A phenylalanine on one of the target's strands lies where two helices of the binder meet the surface. The target is an ImmA/IrrE family metallo-endopeptidase from a Chloroflexota bacterium, and the binder is a 76-residue minibinder. Nothing here has been made or measured; structures and outcomes alike are computed.

Target sequence: MRAFRLGRDLAVRHVVQPGGDLTPVLKSLGLEVVPWRFRGRLREVIFEGAIGIEESLPENWQRWLTAHAIGHHALHTGTSFYLASWQWVNRVKAERQAEEFAAGLLLPPQAMNGVGEVRLAARCGVPREKARWALEKFGPAGDQER

Starting binder: MKSFIERYRKRARKLGIPDHRSRRFLKKLEEIYRFILSNADDDDDPEEIKRAADEIASDALEFLIRRLRKRREENQ

Predicted starting complex, target first:
């Protein structure tokens, strides 16, 4: 998975630990997080170096969406936003790539060995459902089940 | 799409943003709208999808305008 590897490379470059601070990554890219109160379904938007993140979200969701926004920035995609009740992620290549990038940035493969979604989510500071998805998609080669 | 973009262009003018400064902002809103329309499920009510797209674009408007105003003030 190319986007996952790109996120992983960025995490290694900035020594992002599981659950660790993304500020060095943001500064290196000229980005800043701006806590914001959206009124509808929108939870994240990037415009001219500012990442608006819904301030009422749990910290693990804010962390995930920050990584997702970094993915859109790094992959040069034209649209960068996130919706509550997101149902279209897998149907759009750009969104799939940004989600895979976020997983690479936040979830080291070594942290996926021998753990389930709850422990992985807690260890890495991400939403449980994203940890579950990442285990299915990027988990140990034994997940190909044979 | 023309009426959607023109509606938000008019709103930006009301907030004091000149047209040449709003070009990127309107392009961003257009990208949001196209994304939502082009990825709607075949089973989705088309009118509900259009309403949702307009709601989302309008929601983003305040953030985008705030950012444009901040950069204008920094350039004094």
């Amino acid at each position: 998975m190319r986007a996952f590897r790109l996120g992983r490379d960025l995490a290694v470059r900035h020594v992002v630990q599981p659950g660790g601070d993304l500020t060095p990554v943001l500064k290196s890219l000229g980005l800043e997080v701006v806590p914001w109160r959206f009124r509808g379904r929108l939870r994240e938007v990037i415009f001219e170096g500012a990442i608006g993140i819904e301030e009422s979200l749990p910290e693990n969701w804010q962390r995930w969406l920050t990584a997702h926004a970094i993915g859109h920035h790094a992959l040069h995609t034209g649209t960068s936003f996130y919706l509550a009740s997101w149902q279209w992620v897998n149907r759009v290549k750009a969104e799939r790539q940004a989600e895979e990038f976020a997983a690479g940035l936040l979830l080291p493969p070594q942290a996926m060995n021998g753990v389930g979604e709850v422990r992985l989510a807690a260890r890495c500071g991400v939403p449980r459902e994203k940890a579950r998805w990442a285990l299915e998609k990027f988990g140990p080669a034994g997940d190909q089940e044979r | 799409m023309k009426s959607f973009i023109e509606r938000y262009r008019k709103r930006a003018r009301k907030l004091g943003i000149p047209d040449h400064r709003s070009r990127r902002f309107l392009k961003k809103l257009e990208e949001i709208y196209r994304f939502i329309l082009s990825n709607a499920d075949d089973d989705d009510d088309p009118e509900e999808i259009k309403r949702a797209a307009d709601e989302i674009a309008s929601d983003a408007l305040e953030f985008l305008i705030r950012r444009l105003r901040k950069r204008r003030e920094e350039n004094q």

Every edit is to the binder, and each variant is compared with the incumbent, the best design so far.

## Variant 1: Arg66Val

Problem: Arg66, on helix 3, rests against the target's Trp36. Is the Arg66Val variant predicted to bind more or less avidly?

Solution: About equally, so the incumbent stays. Valine still touches the tryptophan, suggesting that this contact needs no positive charge.

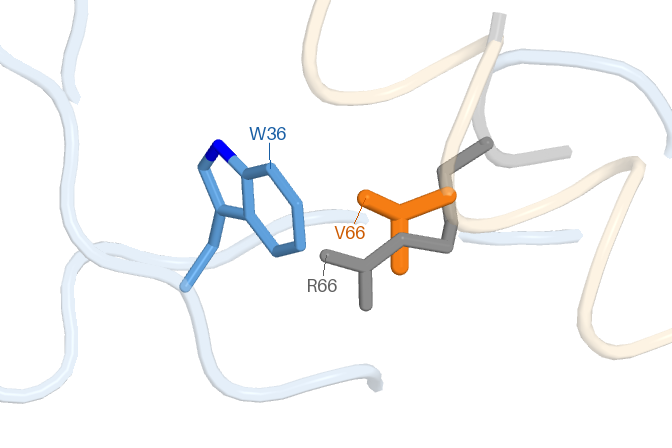
Arg66Val beside the target's Trp36, with the old side chain gray, the new one orange and target residues blue. Here and below, any dashes link polar atoms that lie close in one sampled model; the text counts only contacts that most of the models share.

## Variant 2: Lys28Gln

Problem: Lys28, on helix 2, hydrogen-bonds to the target's Ile46 backbone and leans on Phe47. Is Lys28Gln predicted to be beneficial, detrimental or neutral?

Solution: Beneficial, and the edit is kept. Glutamine retains the hydrogen bond and settles against the target's Thr79, whose backbone now bonds with binder Glu31. A neutral amide may suit this strand edge because it is cheaper to shield from water than a charge.

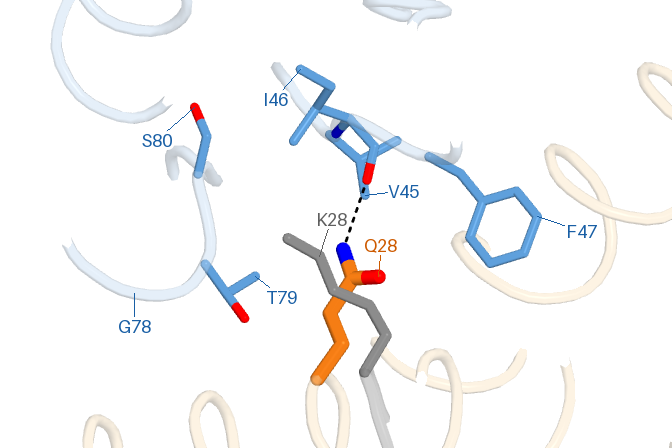
Lys28Gln with the target's Ile46, Phe47 and Thr79.

## Variant 3: Phe35Leu, Arg66Glu

Problem: Phe35, on helix 2, contacts the target's Phe81, and Arg66 its Trp36. How do Phe35Leu and Arg66Glu affect predicted recognition?

Solution: It looks essentially the same, and neither is kept. Leucine touches the target's Val92 instead, while glutamate stays on Trp36. Position 66 appears to tolerate even a reversed charge.

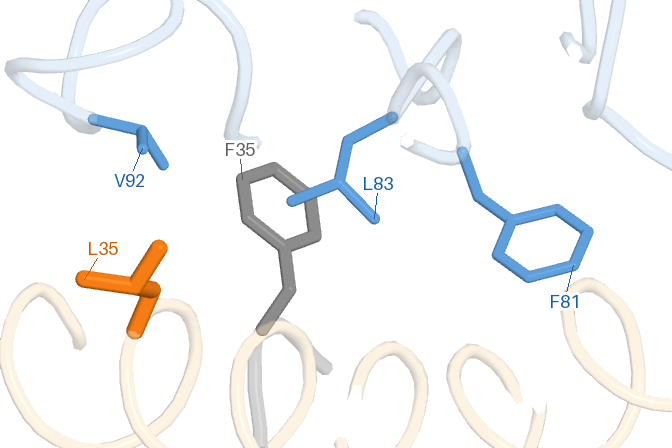
Phe35Leu near the target's Phe81, Leu83 and Val92.

## Variant 4: Gln28Ala, Asn39Ser, Phe63Tyr

Problem: Gln28 bonds to the target's Ile46 backbone, and Asn39 has no stable partner. Phe63, on helix 3, nestles among the target's Val34, Trp36, Val45, Phe47, Ala50 and Gly52. What do Gln28Ala, Asn39Ser and Phe63Tyr do to modelled binding?

Solution: It becomes much weaker. Alanine cannot make the hydrogen bond, and serine only grazes the target's Arg91. Tyrosine bonds to the target's Gly52 backbone but loses Val34, Phe47 and Ala50. Its hydroxyl may fit this greasy pocket poorly, though the edits cannot be separated.

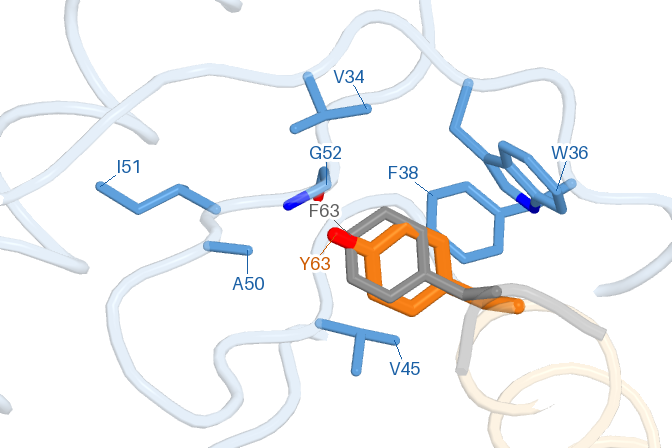
Phe63Tyr among the target's Val34, Trp36, Val45, Ala50 and Gly52.

## Variant 5: Ile36Lys, Phe63Asp

Problem: Ile36, on helix 2, has no lasting target contact, while Phe63 fills the pocket. With Ile36Lys and Phe63Asp, is binding expected to be more or less avid?

Solution: Far less avid, and the binder has no reliably predicted position. Burying a carboxylate among nonpolar groups is a plausible cause, though the lysine may contribute.

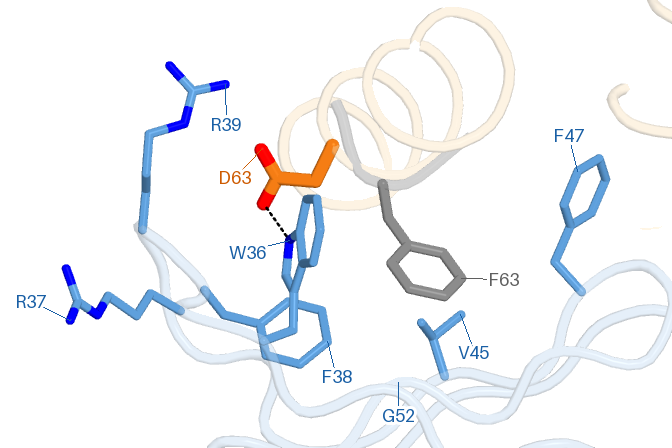
Phe63Asp with the target's Trp36, Val45 and Phe47.

## Variant 6: Arg21Tyr, Leu64Trp

Problem: Arg21, on helix 2, forms a salt bridge with the target's Glu48, and Leu64, on helix 3, touches its Phe47. Which predicted label suits Arg21Tyr with Leu64Trp: beneficial, detrimental or neutral?

Solution: Neutral, so the incumbent stands. Tyrosine merely brushes the target's Glu48, while tryptophan spans Val45 and Phe47. Extra packing may offset the lost salt bridge.

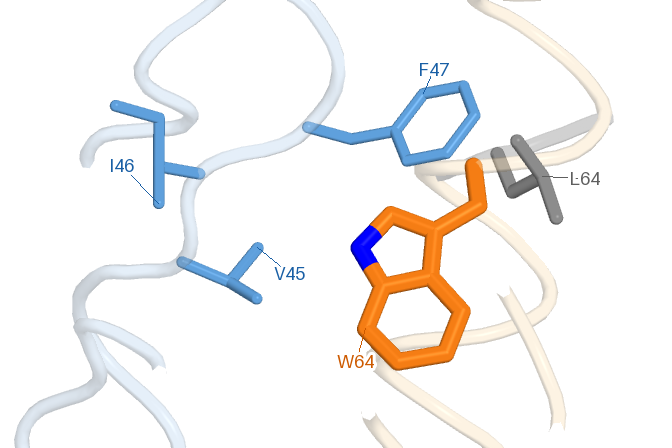
Leu64Trp beside the target's Val45 and Phe47.

## Variant 7: Ile36Asp, Asp59Asn, Arg67Phe

Problem: Ile36 lacks a partner. On helix 3, Asp59 bonds to the target's loop backbone at Arg39 and Gly40, and Arg67 pairs with its Glu32 and touches Ala50. How does modelled recognition respond to Ile36Asp, Asp59Asn and Arg67Phe?

Solution: It suffers, and the binder shifts. Asp36 finds no partner, asparagine keeps only the bond to the target's Arg39, and phenylalanine retains Ala50 without the salt bridge. Binder Gln28 also loses its hydrogen bond. These polar losses may add up.

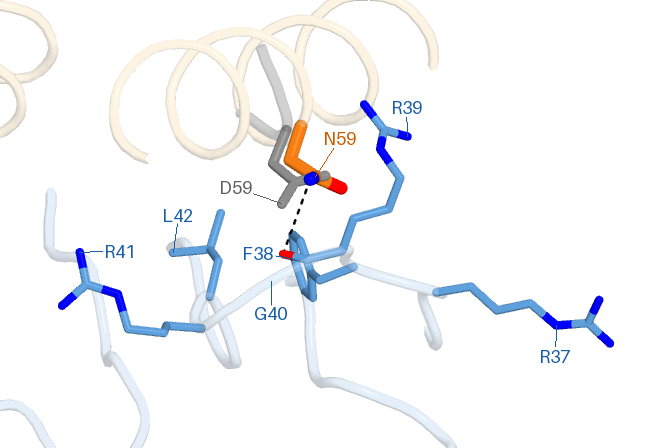
Asp59Asn at the target's Phe38, Arg39, Gly40 and Leu42.

## Variant 8: Ile56Thr, Leu64Phe

Problem: Ile56, on helix 3, touches the target's Arg41, Leu42 and Leu83, and Leu64 its Phe47. What is the predicted consequence of Ile56Thr and Leu64Phe?

Solution: Binding strengthens, and both are kept. Threonine retains the two target leucines, while phenylalanine covers Val45 as well as Phe47. Binder Ile36 now reaches the target's Leu83. Broader nonpolar packing may help, but tryptophan at 64 made the same contacts without a net gain, so the credit is uncertain.

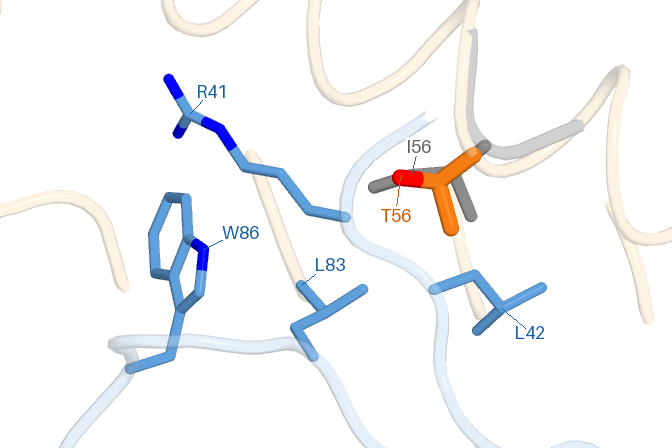
Ile56Thr near the target's Arg41, Leu42 and Leu83.

## Variant 9: Ile36Tyr, Leu68Met

Problem: Ile36 now lies against the target's Leu83 and Trp88, and Leu68, on helix 3, against its Phe47. Should Ile36Tyr with Leu68Met bind more or less avidly in the model?

Solution: Less avidly. Both new side chains keep the old partners, so their contacts do not explain the drop. Elsewhere, binder Glu62 loses a salt bridge to the target's Arg39.

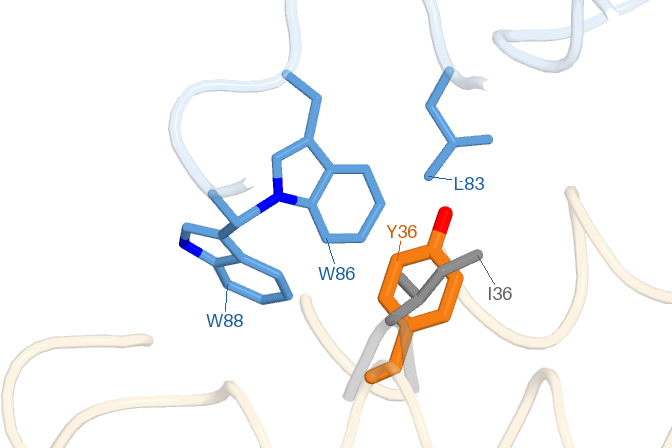
Ile36Tyr beside the target's Leu83 and Trp88.

## Variant 10: Arg24Tyr, Ile36Trp, Asp59Thr

Problem: Arg24, on helix 2, skims the target's Glu48. Ile36 touches its Leu83 and Trp88, and Asp59 grips its Arg39 and Gly40. Are Arg24Tyr, Ile36Trp and Asp59Thr together predicted to be beneficial, detrimental or neutral?

Solution: Neutral, and none is kept. The binder shifts, putting tyrosine on the target's Gly78 and Thr79 and the new tryptophan on its Arg41 and Trp88. Threonine bonds to the target's Arg39 backbone but loses the Gly40 bond and a salt bridge to Arg39. New packing perhaps compensates.

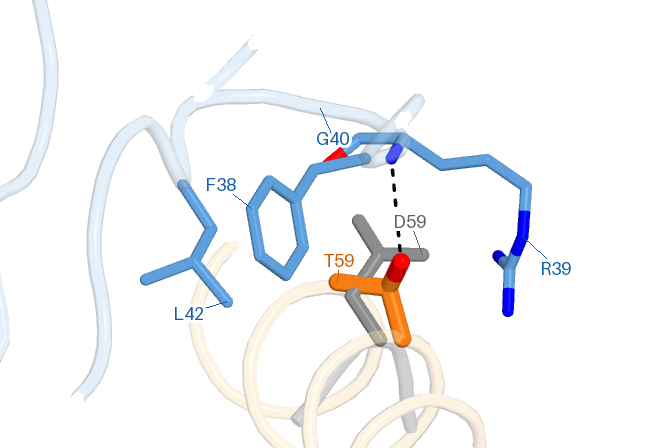
Asp59Thr at the target's Phe38, Arg39, Gly40 and Leu42.

## Variant 11: Arg66His, Arg67Met

Problem: Arg66 rests on the target's Trp36. Arg67 pairs with its Glu32, bonds to the Glu48 backbone and touches Phe47 and Ala50. What happens to computed recognition with Arg66His and Arg67Met?

Solution: It improves, and both are carried forward. Histidine stays on the target's Trp36, methionine packs against Val34, Phe47 and Ala50, and binder Arg71 takes over the Glu32 salt bridge. Flexible methionine may suit this nonpolar patch better than arginine or the rigid phenylalanine tried earlier, though no variant isolates it.

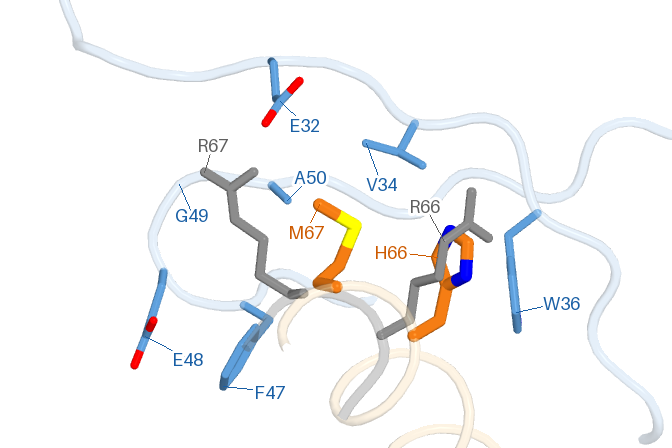
Arg67Met and Arg66His with the target's Glu32, Val34, Trp36, Phe47 and Ala50.

## Variant 12: Asn39Val

Problem: Asn39, on helix 2, now touches the target's Trp88. What does Asn39Val mean for predicted binding?

Solution: It is about unchanged, and asparagine stays. Valine meets the same tryptophan, so added hydrophobicity seems to offer little here.

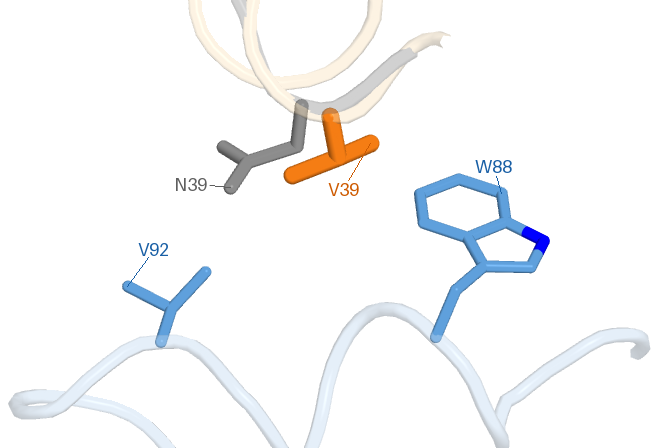
Asn39Val near the target's Trp88 and Val92.

## Variant 13: Ile36Val, Ala60Val, Arg71Gly

Problem: Ile36 contacts the target's Phe81 and Leu83. On helix 3, Ala60 grazes its Leu42 and Val45, and Arg71 bridges its Glu32 and Glu48. Do Ile36Val, Ala60Val and Arg71Gly make modelled binding more or less avid?

Solution: Less avid. Val36 hardly reaches the target's Leu83, Val60 adds no contact, and glycine gives up both salt bridges. Lost packing and lost charge pairing could both contribute.

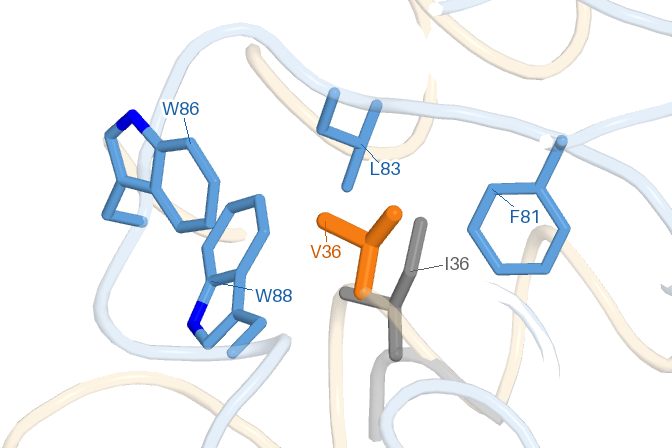
Ile36Val near the target's Phe81 and Leu83.

## Variant 14: Glu31Gln, Ile36Leu, Phe64Tyr

Problem: Glu31, on helix 2, hydrogen-bonds to the target's Thr79. Ile36 touches its Phe81 and Leu83, and Phe64 its Val45 and Phe47. Is the predicted effect of Glu31Gln, Ile36Leu and Phe64Tyr beneficial, detrimental or neutral?

Solution: Strongly detrimental. Glutamine and tyrosine keep their partners, and leucine loses only the target's Phe81. The contacts hardly explain so large a fall, though a hydroxyl on a nonpolar patch may be costly.

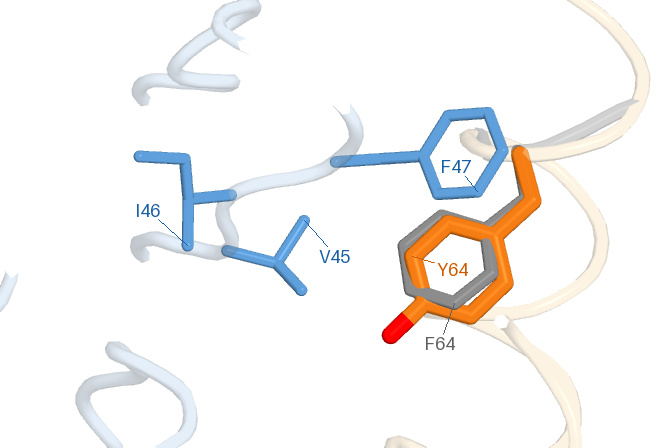
Phe64Tyr beside the target's Val45 and Phe47.

## Variant 15: Arg24Glu, Phe63Leu

Problem: Arg24 currently has no firm contact, and Phe63 occupies its pocket. How does predicted recognition fare with Arg24Glu and Phe63Leu?

Solution: It suffers greatly. Glutamate finds no partner, and leucine touches only the target's Trp36 and Phe38. Hydrophobicity alone seems insufficient without the ring's shape, although a new negative charge near the target's Glu48 could also hurt.

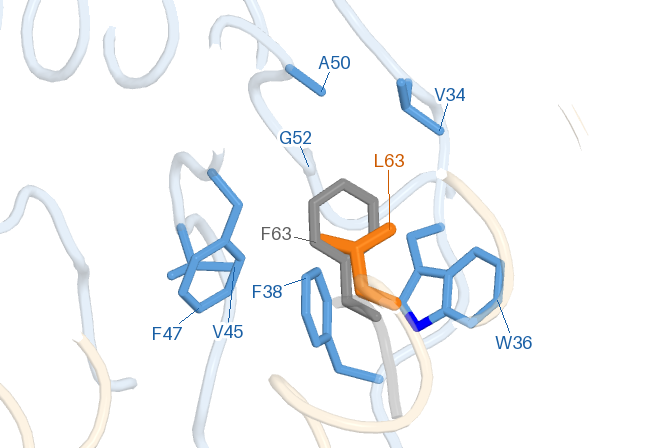
Phe63Leu among the target's Val34, Trp36, Phe38, Val45 and Phe47.

## Variant 16: Phe25Thr, Ala52Met, Leu61Met

Problem: Phe25, on helix 2, touches the target's Phe47. On helix 3, Ala52 just reaches its Arg41, and Leu61 has no regular partner. What follows for computed binding from Phe25Thr, Ala52Met and Leu61Met?

Solution: It becomes stronger, and all three are kept. Threonine still touches the target's Phe47, Met52 extends to Arg41 and Trp86, and Met61 stays unengaged. Binder Arg24 gains a salt bridge with the target's Glu48. That pairing and Met52's reach are plausible contributors.

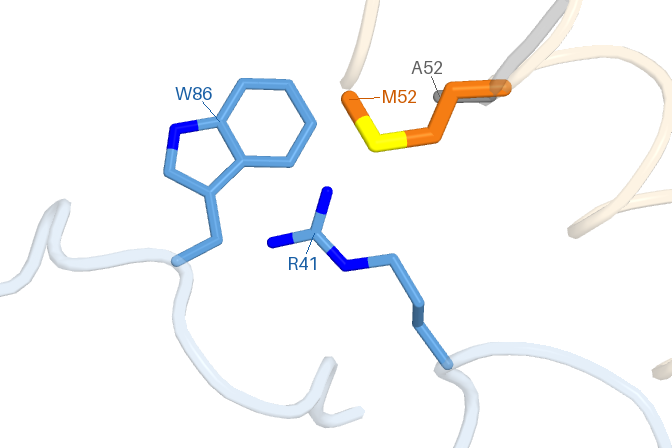
Ala52Met with the target's Arg41 and Trp86.

## What the target wants

The best design carries Phe25Thr, Lys28Gln, Ala52Met, Ile56Thr, Leu61Met, Leu64Phe, Arg66His and Arg67Met. It is predicted to bind far better than the start, with a confidently modelled interface.

Final binder: MKSFIERYRKRARKLGIPDHRSRRTLKQLEEIYRFILSNADDDDDPEEIKRMADETASDAMEFFIHMLRKRREENQ

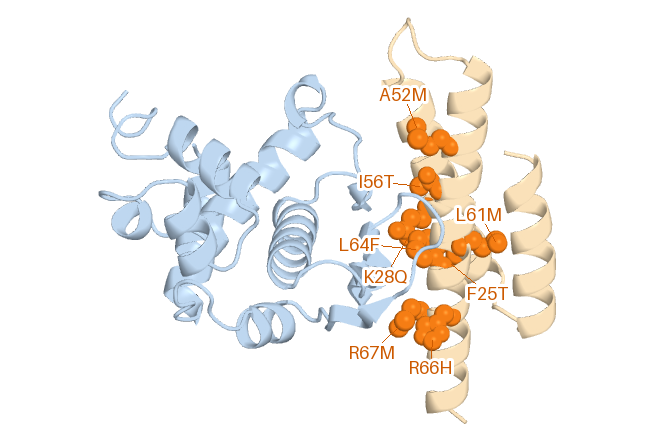
The final complex, with the target pale blue, the binder pale orange and changed side chains as orange spheres.

The predictions favor a nonpolar core on helix 3: Phe63 in the pocket by the target's Val34, Trp36 and Val45, with Phe64, Met67 and Leu68 around its Phe47. Binder Ile32, Phe35 and Ile36 cover the target's Phe81, while Met52 and Thr56 reach its Trp86 and Leu83, respectively.

Around that core, they favor hydrogen bonds from Gln28 and Asp59 to the target's backbone, and arginines at 21, 24 and 71 facing its acidic residues. Binder positions 39 and 66 appear forgiving.

Above all, avoid replacing Phe63: every variant that does so is predicted to be far worse. Be wary too of tyrosine at 64, losing Arg71 or changing Ile36, which never accompanies a gain. Each of these cautions comes from combined edits, so individual blame remains an inference.